# Editing an antibody against a Granulicella cupin

The surface this antibody covers is made mostly of loops. The heavy variable domain (VH) lies across a strand and turn near the target's N-terminus and a neighbouring histidine-containing loop, while the light variable domain (VL) meets a short helix and the C-terminal tail. The target is a quercetin dioxygenase-like cupin family protein from Granulicella, and the sequence used here may be just one domain of it.

Target sequence: MSSSTAHHTSWAELPVEQLDSLLTRQFVTGSQVMLARLELKKGSTGPRHVHPNEQISYLAVGAMRFSIGEEGSAEERIVRAGDVLVIPGNLPHTAEAIEDTVIFDIFAPPRTEWLGRNNG

Starting antibody: VH: QVQLVESGGGLVKPGGSLRLSCAASGFTFRLYYMTWIRQAPGQGLEWVSYISARGEQTYYADSVKGRFTISRDNAKNSLFLQMNSLRVEDTAVYYCARGYDIPMFDVWGQGTTVTVSS VL: DIQMTQSPSSLSASVGDRVTITCRASQSIYDNVNWYQQKPGKAPKLLIYAASYLKSGVPSRFSGSGSGTDFTLTISSLQPEDFATYYCQQGYDYTPITFGQGTRLEIK

Predicted starting complex, target first:
């Protein structure tokens, strides 16, 4: 019999990581792609992000201001509920929640450094 | 001209204290994780401590936990390391370095020397 | 703790040589390895992140490869400015972040 088995779960069952006072993260991963769900309170500004993984962000609730590219030449975009943003791998970016926000990030390949972290 | 400059190193007796500072310029300091990494004379690199961009999450090597405190002042573009209960094995050059949401360190200061000797 | 073991601890080579330095992690860390160069009296400089991605401004003679536990840094044609100590560093586990012991590359 094949070892190829679907894995079924829900956001309610997945661990919630409190990354800081304004930001929570949950994720589920396959071998080739990762899906993350982030909740941000208004004013949450993530760190500068640089990773080789391609990122597709779907904003489900709220709005975020993205800064995309190297400092000094970065492009700003307001991303609102219903919008989708594709960020190529290795393109530096950061984002600020300008409203209370729920955003889904897809990464390919998976963010494997998240698998090693101790969530405490 | 992205730059990190450490200061506050010096000679101190075992059991003493020192406070290291790292001044940042040329980038938006509040958006970056920051780290302290040390190198004992003739030895390799040893990670000491790491702090999140907003300063709410801090991490320490076991060898310094409880004795060292990392902090930052984003309004002054400054990173700090308070070192208490110093030991001879804390003798090293201390570097501050800039990090991201992945732990890679792309900008380093030139280091400040801490010598713990009786 | 994830230990990073580099080999060799030192080597001598001539300008123009191809040089390979290896780093082994004590457990799988996928591609979460960075490589640094340090010259005497200077701070380290990032060369490669995520095992194989060259930092902007680093010469193309540097390359990285590997995944899981075994990683390599290769210098395809050694230049005089490449004589330095090289460190690998795992970025998989934040507590603690760990470096290899270093590889000193010397002129023959």
């Amino acid at each position: 019999m094949s070892s190829s088995t679907a894995h079924h779960t829900s956001w309610a069952e997945l661990p919630v990581e409190q990354l800081d006072s304004l930001l929570t993260r949950q994720f589920v991963t396959g071998s080739q792609v990762m899906l993350a769900r982030l909740e941000l309170k208004k004013g949450s500004t993530g760190p500068r992000h640089v990773h080789p993984n391609e990122q597709i962000s779907y904003l489900a609730v709220g709005a975020m201001r993205f800064s995309i590219g190297e400092e000094g030449s970065a492009e700003e975009r307001i991303v609102r509920a219903g919008d989708v943003l594709v960020i190529p791998g290795n393109l530096p970016h950061t984002a600020e929640a300008i409203e209370d926000t729920v955003i889904f990030d897809i990464f390919a390949p998976p963010r494997t450094e998240w698998l090693g972290r101790n969530n405490g | 001209q992205v730059q990190l400059v450490e200061s506050g190193g010096g000679l101190v007796k075992p059991g003493g204290s020192l406070r290291l500072s790292c001044a940042a310029s040329g980038f938006t300091f509040r958006l970056y994780y920051m780290t302290w990494i040390r190198q004992a004379p003739g030895q390799g690199l040893e990670w000491v401590s790491y702090i999140s961009a907003r300063g709410e999450q801090t991490y320490y090597a076991d060898s310094v936990k409880g004795r060292f405190t990392i902090s930052r002042d984003n309004a002054k573009n400054s990173l700090f390391l308070q070192m208490n209960s110093l030991r001879v094995e804390d003798t090293a050059v201390y570097y501050c370095a800039r990090g991201y949401d992945i732990p890679m360190f792309d900008v380093w200061g030139q280091g400040t020397t801490v010598t713990v000797s009786s | 703790d994830i230990q990073m073991t580099q080999s060799p601890s030192s080597l001598s080579a001539s300008v123009g040589d191809r040089v390979t330095i290896t780093c082994r992690a004590s457990q799988s860390i996928y591609d979460n390895v960075n490589w640094y160069q340090q010259k005497p009296g200077k701070a380290p400089k990032l060369l490669i992140y995520a095992a194989s991605y060259l930092k902007s401004g680093v010469p193309s003679r540097f390359s990285g490869s590997g995944s899981g536990t075994d990683f390599t840094l290769t210098i395809s044609s050694l230049q005089p400015e490449d004589f330095a100590t090289y460190y690998c560093q795992q970025g998989y586990d934040y507590t603690p972040i760990t470096f290899g012991q270093g590889t000193r590359l010397e002129i023959k």

Nothing here is measured: the structures are computed, and each outcome comes from comparing how well the modelled interfaces rate. Every round edits the best design so far, called the parent, and is judged against it. Numbering runs sequentially along each chain rather than following an antibody scheme. Antibody residues carry a VH or VL label, and unlabelled residues belong to the target.

## Round 1: VH Glu56→Ser

With VH Glu56→Ser, in CDR-H2, predicted affinity decreases sharply. In the parent, the glutamate rests against the target's Asp20 and Ser21 and hydrogen bonds to both the side chain and backbone of Ser21.

Serine removes a negative charge close to Asp20, which might look like a relief. Yet the variant has no reliable docked position, so its contacts cannot be read. A reasonable inference is that the bonds to Ser21 are worth more than the repulsion costs. The parent stays.

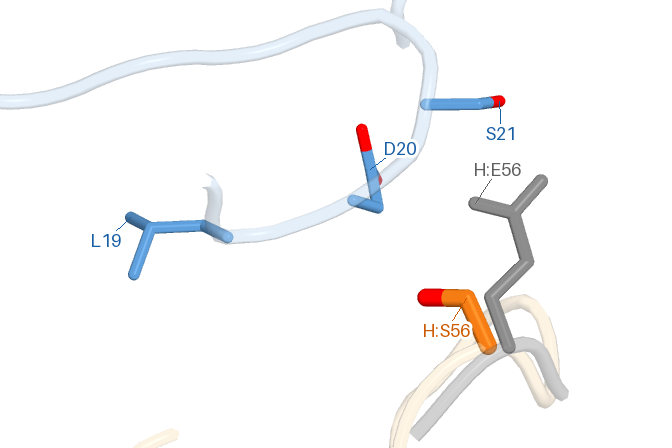
VH Glu56→Ser laid onto the parent's pose near Leu19, Asp20 and Ser21, with the old side chain gray, the new one orange and target residues blue. Here and below, any dashes link polar atoms that lie close in one sampled model; the text counts only contacts that most of the models share.

## Round 2: VH Gln57→Lys

VH Gln57→Lys, one position along, is predicted to strengthen binding. The glutamine hydrogen bonds to the backbone of Leu19. Lysine instead bonds to the backbone of Gln18 and lies against Leu19.

Lysine plausibly suits this strand because it offers a long hydrocarbon stem for the leucine and a charged tip that can donate to a backbone carbonyl. This design becomes the parent.

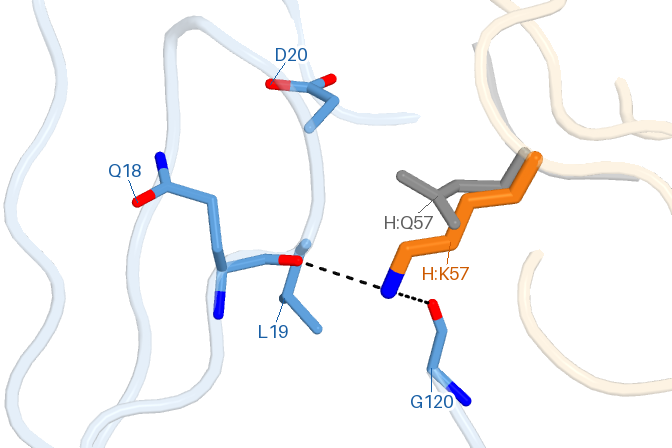
VH Gln57→Lys with the target's Gln18, Leu19, Asp20 and Gly120.

## Round 3: VH Tyr33→Lys, Lys57→Phe and Tyr100→Arg

Combining VH Tyr33→Lys, VH Lys57→Phe and VH Tyr100→Arg gives a much poorer predicted binder. In the parent, VH Tyr33 sits on Pro47, VH Tyr100 lies against Arg48 and Val50, and VH Lys57 holds the Gln18 backbone.

No convincing complex emerges for the variant. Phenylalanine's side chain cannot hydrogen bond, and the new positive charges could end up near Arg48, but the blame cannot be assigned to any one edit. All are discarded.

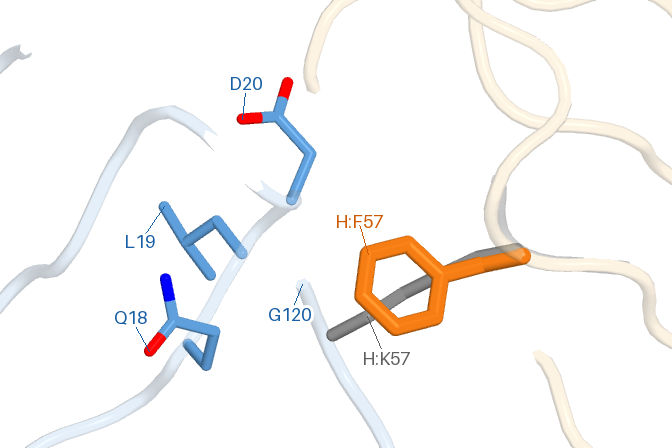
VH Lys57→Phe laid onto the parent's pose beside Gln18, Leu19, Asp20 and Gly120.

## Round 4: VH Phe27→Arg and Glu56→Asn

The pair VH Phe27→Arg and VH Glu56→Asn is predicted to bind far worse, and again the antibody's placement is uncertain. VH Phe27 only grazes Glu71 in the parent, though an aromatic here commonly helps support CDR-H1 from within.

Asparagine is shorter than glutamate and uncharged, so it may not sustain the bonds to Ser21. That would fit round 1, but a disturbed CDR-H1 could also be responsible. Neither edit is kept.

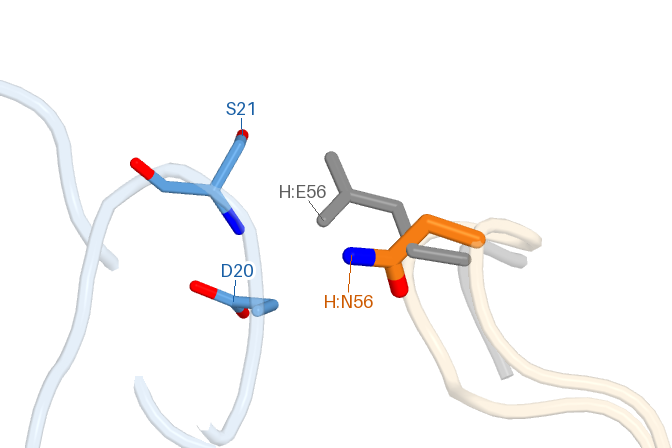
VH Glu56→Asn laid onto the parent's pose next to Asp20 and Ser21.

## Round 5: VH Asp101→Thr

Predicted affinity decreases steeply with VH Asp101→Thr, in CDR-H3. The aspartate nestles against Pro47 and His49, hydrogen bonds to His49 and forms a salt bridge with Arg111. Threonine retains only the contact with Pro47.

This carboxylate links the histidine-containing loop to the target's C-terminal segment. A neutral hydroxyl cannot supply the charge that Arg111 pairs with, which probably explains much of the loss. The aspartate remains.

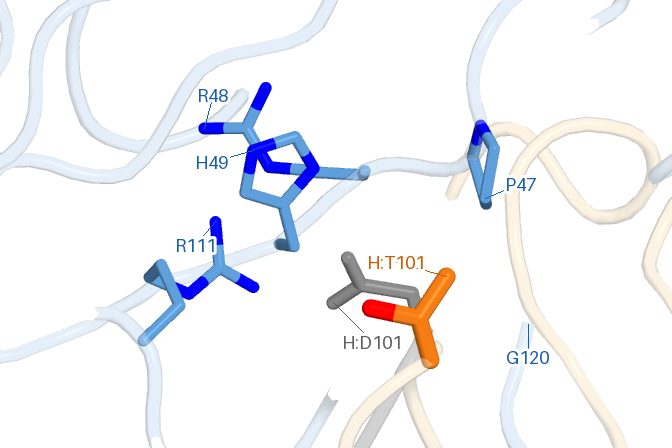
VH Asp101→Thr among Pro47, Arg48, His49, Arg111 and Gly120.

## Round 6: VL Tyr30→Trp

VL Tyr30→Trp, in CDR-L1, is predicted to weaken binding greatly. Tyrosine lies across Thr112 and Leu115 on the short helix, whereas tryptophan meets Thr112 alone. Farther away, VH Arg54 loses a hydrogen bond to Ser21.

The larger ring apparently fits the helix less well, and the distant loss suggests that the effect spreads across the interface. The parent is unchanged.

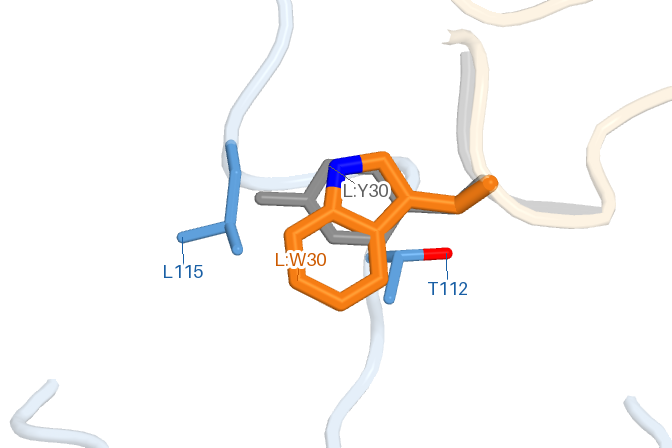
VL Tyr30→Trp beside Thr112 and Leu115.

## Round 7: VH Tyr50→Asn and VL Tyr92→Phe

Together, VH Tyr50→Asn and VL Tyr92→Phe make a better predicted binder. Neither side chain at VH position 50 has a lasting contact with the target. In CDR-L3, phenylalanine keeps the tyrosine's packing against Thr112, Leu115 and Gly116, while giving up a hydrogen bond to the Leu115 backbone.

The gains appear elsewhere. VH Tyr33 now meets Gly120, VH Tyr59 meets Asn118, and VH Asp101 forms a backbone-to-backbone hydrogen bond with Arg48. Perhaps the target's tail settles closer to VH, although the edits' separate roles are unknown. Both carry forward.

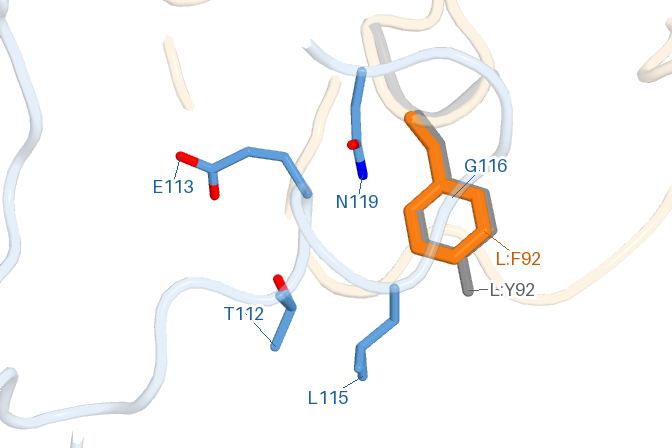
VL Tyr92→Phe with Thr112, Glu113, Leu115, Gly116 and Asn119.

## Round 8: VH Glu56→Asp, Lys57→Arg and Tyr59→Phe

With VH Glu56→Asp, VH Lys57→Arg and VH Tyr59→Phe, predicted affinity decreases. Aspartate preserves the hydrogen bonds to Ser21 and remains near Asp20's negative charge, but loses the glutamate's packing. Arginine rests on Asp20, abandoning the lysine's contact with Leu19 and its bonds to the Gln18 and Leu19 backbone.

The ring at VH position 59 shifts from Asn118 to Gly120, and VH Tyr33 loses a hydrogen bond to the Gly120 backbone. Each swap is conservative, yet together they seem to loosen CDR-H2's fit. None is adopted.

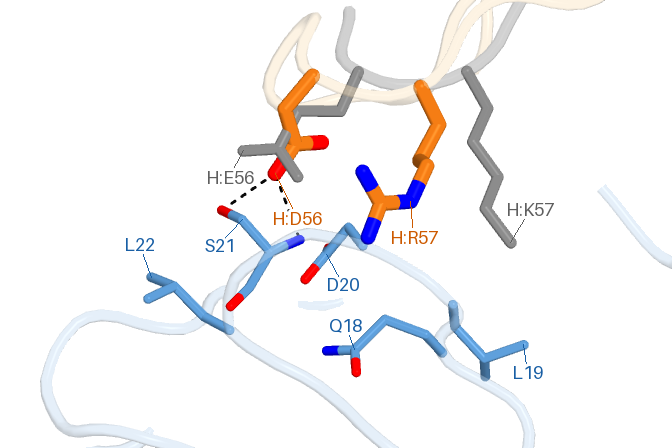
VH Glu56→Asp and VH Lys57→Arg along the target stretch from Gln18 to Leu22.

## Round 9: VH Tyr33→Val, VL Asp31→Thr and VL Thr95→Ser

Predicted affinity increases with VH Tyr33→Val, VL Asp31→Thr and VL Thr95→Ser. Valine only brushes Pro47, where tyrosine packs against Pro47 and Gly120 and bonds to the Gly120 backbone. VL position 31 goes from a glancing contact with Thr112 to nothing persistent.

VL Ser95 keeps the threonine's contact with Asn118 and adds a hydrogen bond to it through its own backbone. Smaller side chains may let the tail lie better along CDR-L3, but the contacts only partly explain the gain, and no edit can claim it alone. This variant is the new parent.

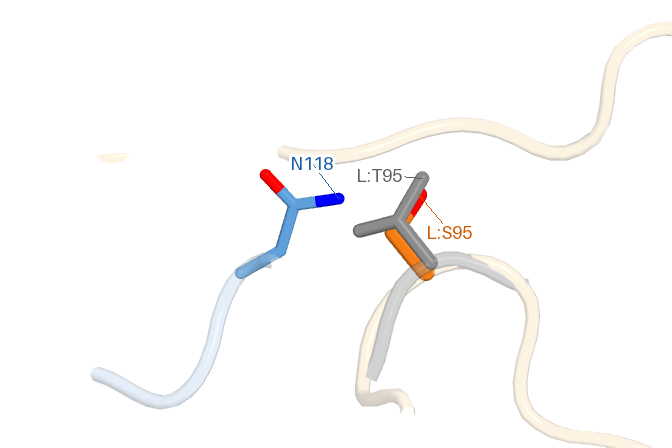
VL Thr95→Ser next to Asn118.

## Round 10: VH Ile102→Met, VL Asn32→Lys and VL Gly91→His

The combination of VH Ile102→Met, VL Asn32→Lys and VL Gly91→His is predicted to bind much worse. In the parent, all these positions face Glu113: the isoleucine and asparagine pack against it, and the glycine just reaches it. The asparagine also hydrogen bonds to Thr112.

The variant docks differently. Methionine only skims Thr112 and Glu113, lysine bonds to the backbone of Thr112 and Leu115, and histidine grazes Asn118. The added bulk around Glu113 may push the antibody out of its original position. The parent is retained.

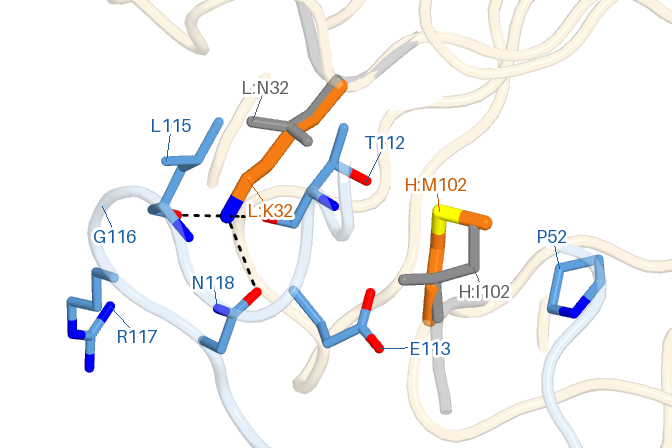
VL Asn32→Lys and VH Ile102→Met, with the parent laid onto the variant's pose, near Pro52, Thr112, Glu113 and Leu115 through Asn118.

## Round 11: VH Tyr59→Leu

VH Tyr59→Leu leaves predicted affinity about the same. Leucine rests against Asn118 just as tyrosine does, suggesting that this contact needs neither a ring nor a hydroxyl. With no clear gain, the tyrosine stays.

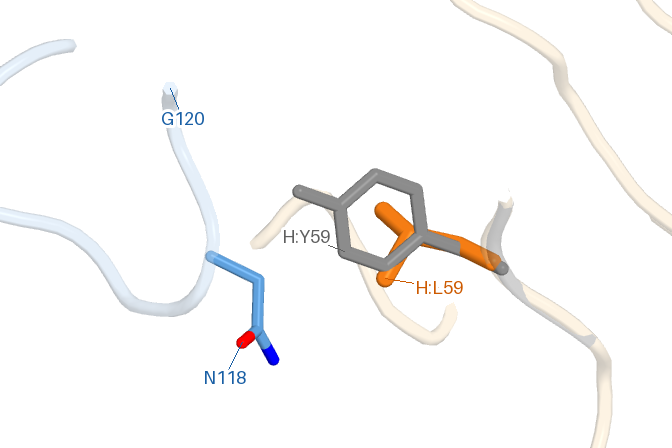
VH Tyr59→Leu near Asn118 and Gly120.

## Round 12: VL Tyr30→Ser and Asp93→Ser

VL Tyr30→Ser with VL Asp93→Ser yields a poorer predicted binder. VL Ser30 touches and hydrogen bonds to Thr112 but no longer reaches Leu115, and VL Phe92 loses its packing on both. VL Asp93 lies against Arg117, forming a salt bridge and a hydrogen bond to its backbone, none of which serine maintains.

New contacts from VH Leu31 to Thr94 and VH Val33 to Pro47 apparently do not compensate. Either edit could be costly, though it is suggestive that both a larger and a smaller residue at VL position 30 miss Leu115. Both edits are dropped.

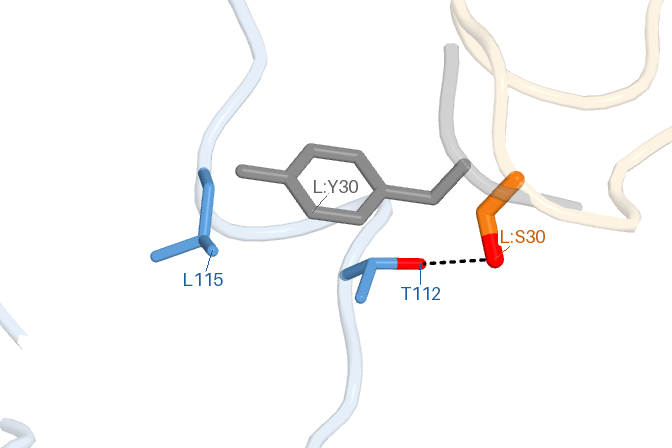
VL Tyr30→Ser beside Thr112 and Leu115.

## Round 13: VH Tyr32→Phe, VH Glu56→Asp and VL Tyr94→Arg

Making VH Tyr32→Phe, VH Glu56→Asp and VL Tyr94→Arg is predicted to weaken binding. Without its hydroxyl, the ring at VH position 32 still lies on Arg48, but loses its hydrogen bonds to Arg48 and Glu71 and its packing on Glu71. This time VH Asp56 keeps all the glutamate's contacts.

VL Arg94 preserves the backbone pairing with Arg117 and the packing on Asn118 and Asn119. It gains a bond to the Asn119 backbone but leaves Glu113. Elsewhere, VH Leu31 picks up Thr94 and VH Lys57 picks up Asp20. The missing hydroxyl and the lost Glu113 contact are plausible causes, though neither is tested alone. The parent stands.

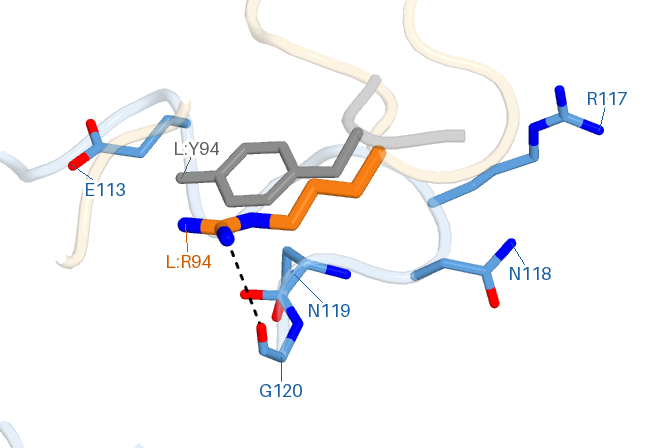
VL Tyr94→Arg with Glu113, Arg117, Asn118, Asn119 and Gly120.

## Round 14: VH Thr28→Lys

Predicted binding is essentially unchanged by VH Thr28→Lys, in CDR-H1. Threonine hydrogen bonds to Glu71 through its backbone and its side chain, and lysine keeps only the backbone bond. Meanwhile, VH Arg98 gains a salt bridge with Glu71 and VH Leu31 meets Thr94. These changes may roughly cancel, and the edit is not carried forward.

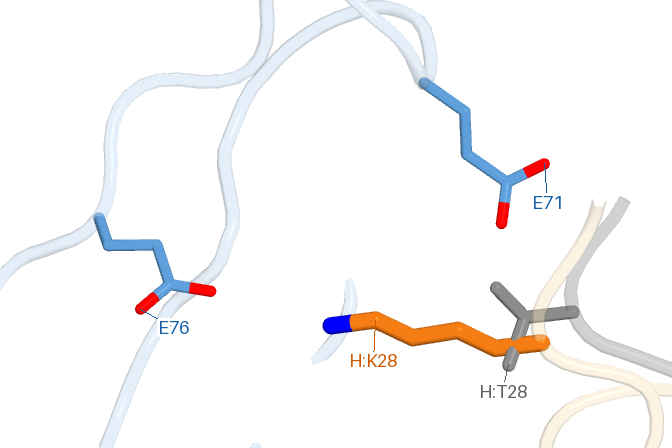
VH Thr28→Lys near Glu71 and Glu76.

## Round 15: VH Arg54→Leu, VH Glu56→Asp and VL Gly91→Asp

With VH Arg54→Leu, VH Glu56→Asp and VL Gly91→Asp, the antibody is a far poorer predicted binder and has no dependable docked position. In the parent, VH Arg54 forms a salt bridge with Asp20 and leans on Leu22.

Leucine removes that positive charge while VH position 56 stays acidic, possibly leaving the repulsion from Asp20 unbalanced. VL Asp91 also puts an acid where glycine sits close to Glu113. Either clash could contribute, and the edits are set aside.

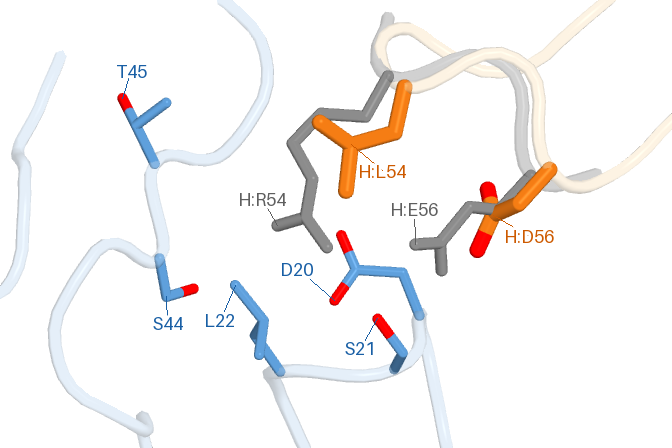
VH Arg54→Leu and VH Glu56→Asp laid onto the parent's pose near Asp20, Ser21, Leu22, Ser44 and Thr45.

## The resulting design

The best design overall is the one from round 9. It carries VH Tyr33→Val, Tyr50→Asn and Gln57→Lys, along with VL Asp31→Thr, Tyr92→Phe and Thr95→Ser. It is predicted to bind far better than the starting antibody, and its interface is modelled with confidence.

Final antibody: VH: QVQLVESGGGLVKPGGSLRLSCAASGFTFRLYVMTWIRQAPGQGLEWVSNISARGEKTYYADSVKGRFTISRDNAKNSLFLQMNSLRVEDTAVYYCARGYDIPMFDVWGQGTTVTVSS VL: DIQMTQSPSSLSASVGDRVTITCRASQSIYTNVNWYQQKPGKAPKLLIYAASYLKSGVPSRFSGSGSGTDFTLTISSLQPEDFATYYCQQGFDYSPITFGQGTRLEIK

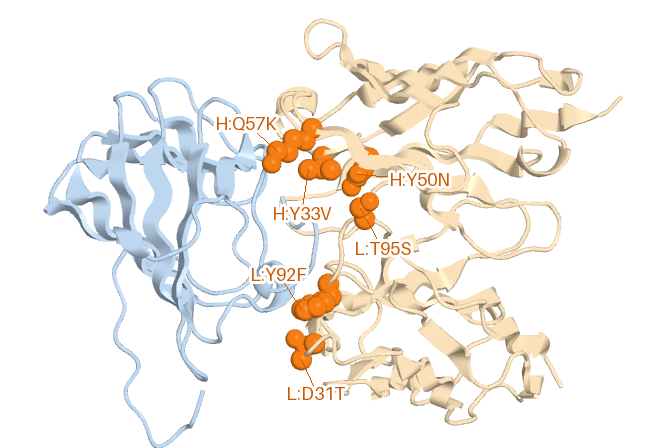
The whole final complex, with the target pale blue, the antibody pale orange and side chains that differ from the start as orange spheres.

## What this target wants from a binder

The predictions favor an acid at VH position 101, where aspartate joins His49 and Arg111. Along the N-terminal strand and turn, they favor VH Lys57 for the Gln18 and Leu19 backbone and VH Glu56 for Ser21, with VH Arg54 pairing with Asp20. Nearer the middle of the site, the preferred design uses VH Tyr32 to bond with Arg48 and Glu71, and VH Tyr100 to cover Arg48 and Val50.

On the helix, the models prefer rings of moderate size, VL Tyr30 and VL Phe92, over Thr112 and Leu115. VH Ile102, VL Asn32 and VL Gly91 fit around Glu113. CDR-L3 holds the tail, with an acid at VL position 93 for Arg117 and backbone hydrogen bonds from VL Tyr94 and VL Ser95. VH positions 28 and 59 tolerate lysine and leucine respectively.

Single edits argue most directly against threonine at VH position 101, serine at VH position 56 and tryptophan at VL position 30. Combined edits suggest, less firmly, avoiding extra bulk or negative charge around Glu113, the loss of the charged partners of Asp20 and Arg117, and the removal of VH Tyr32's hydroxyl.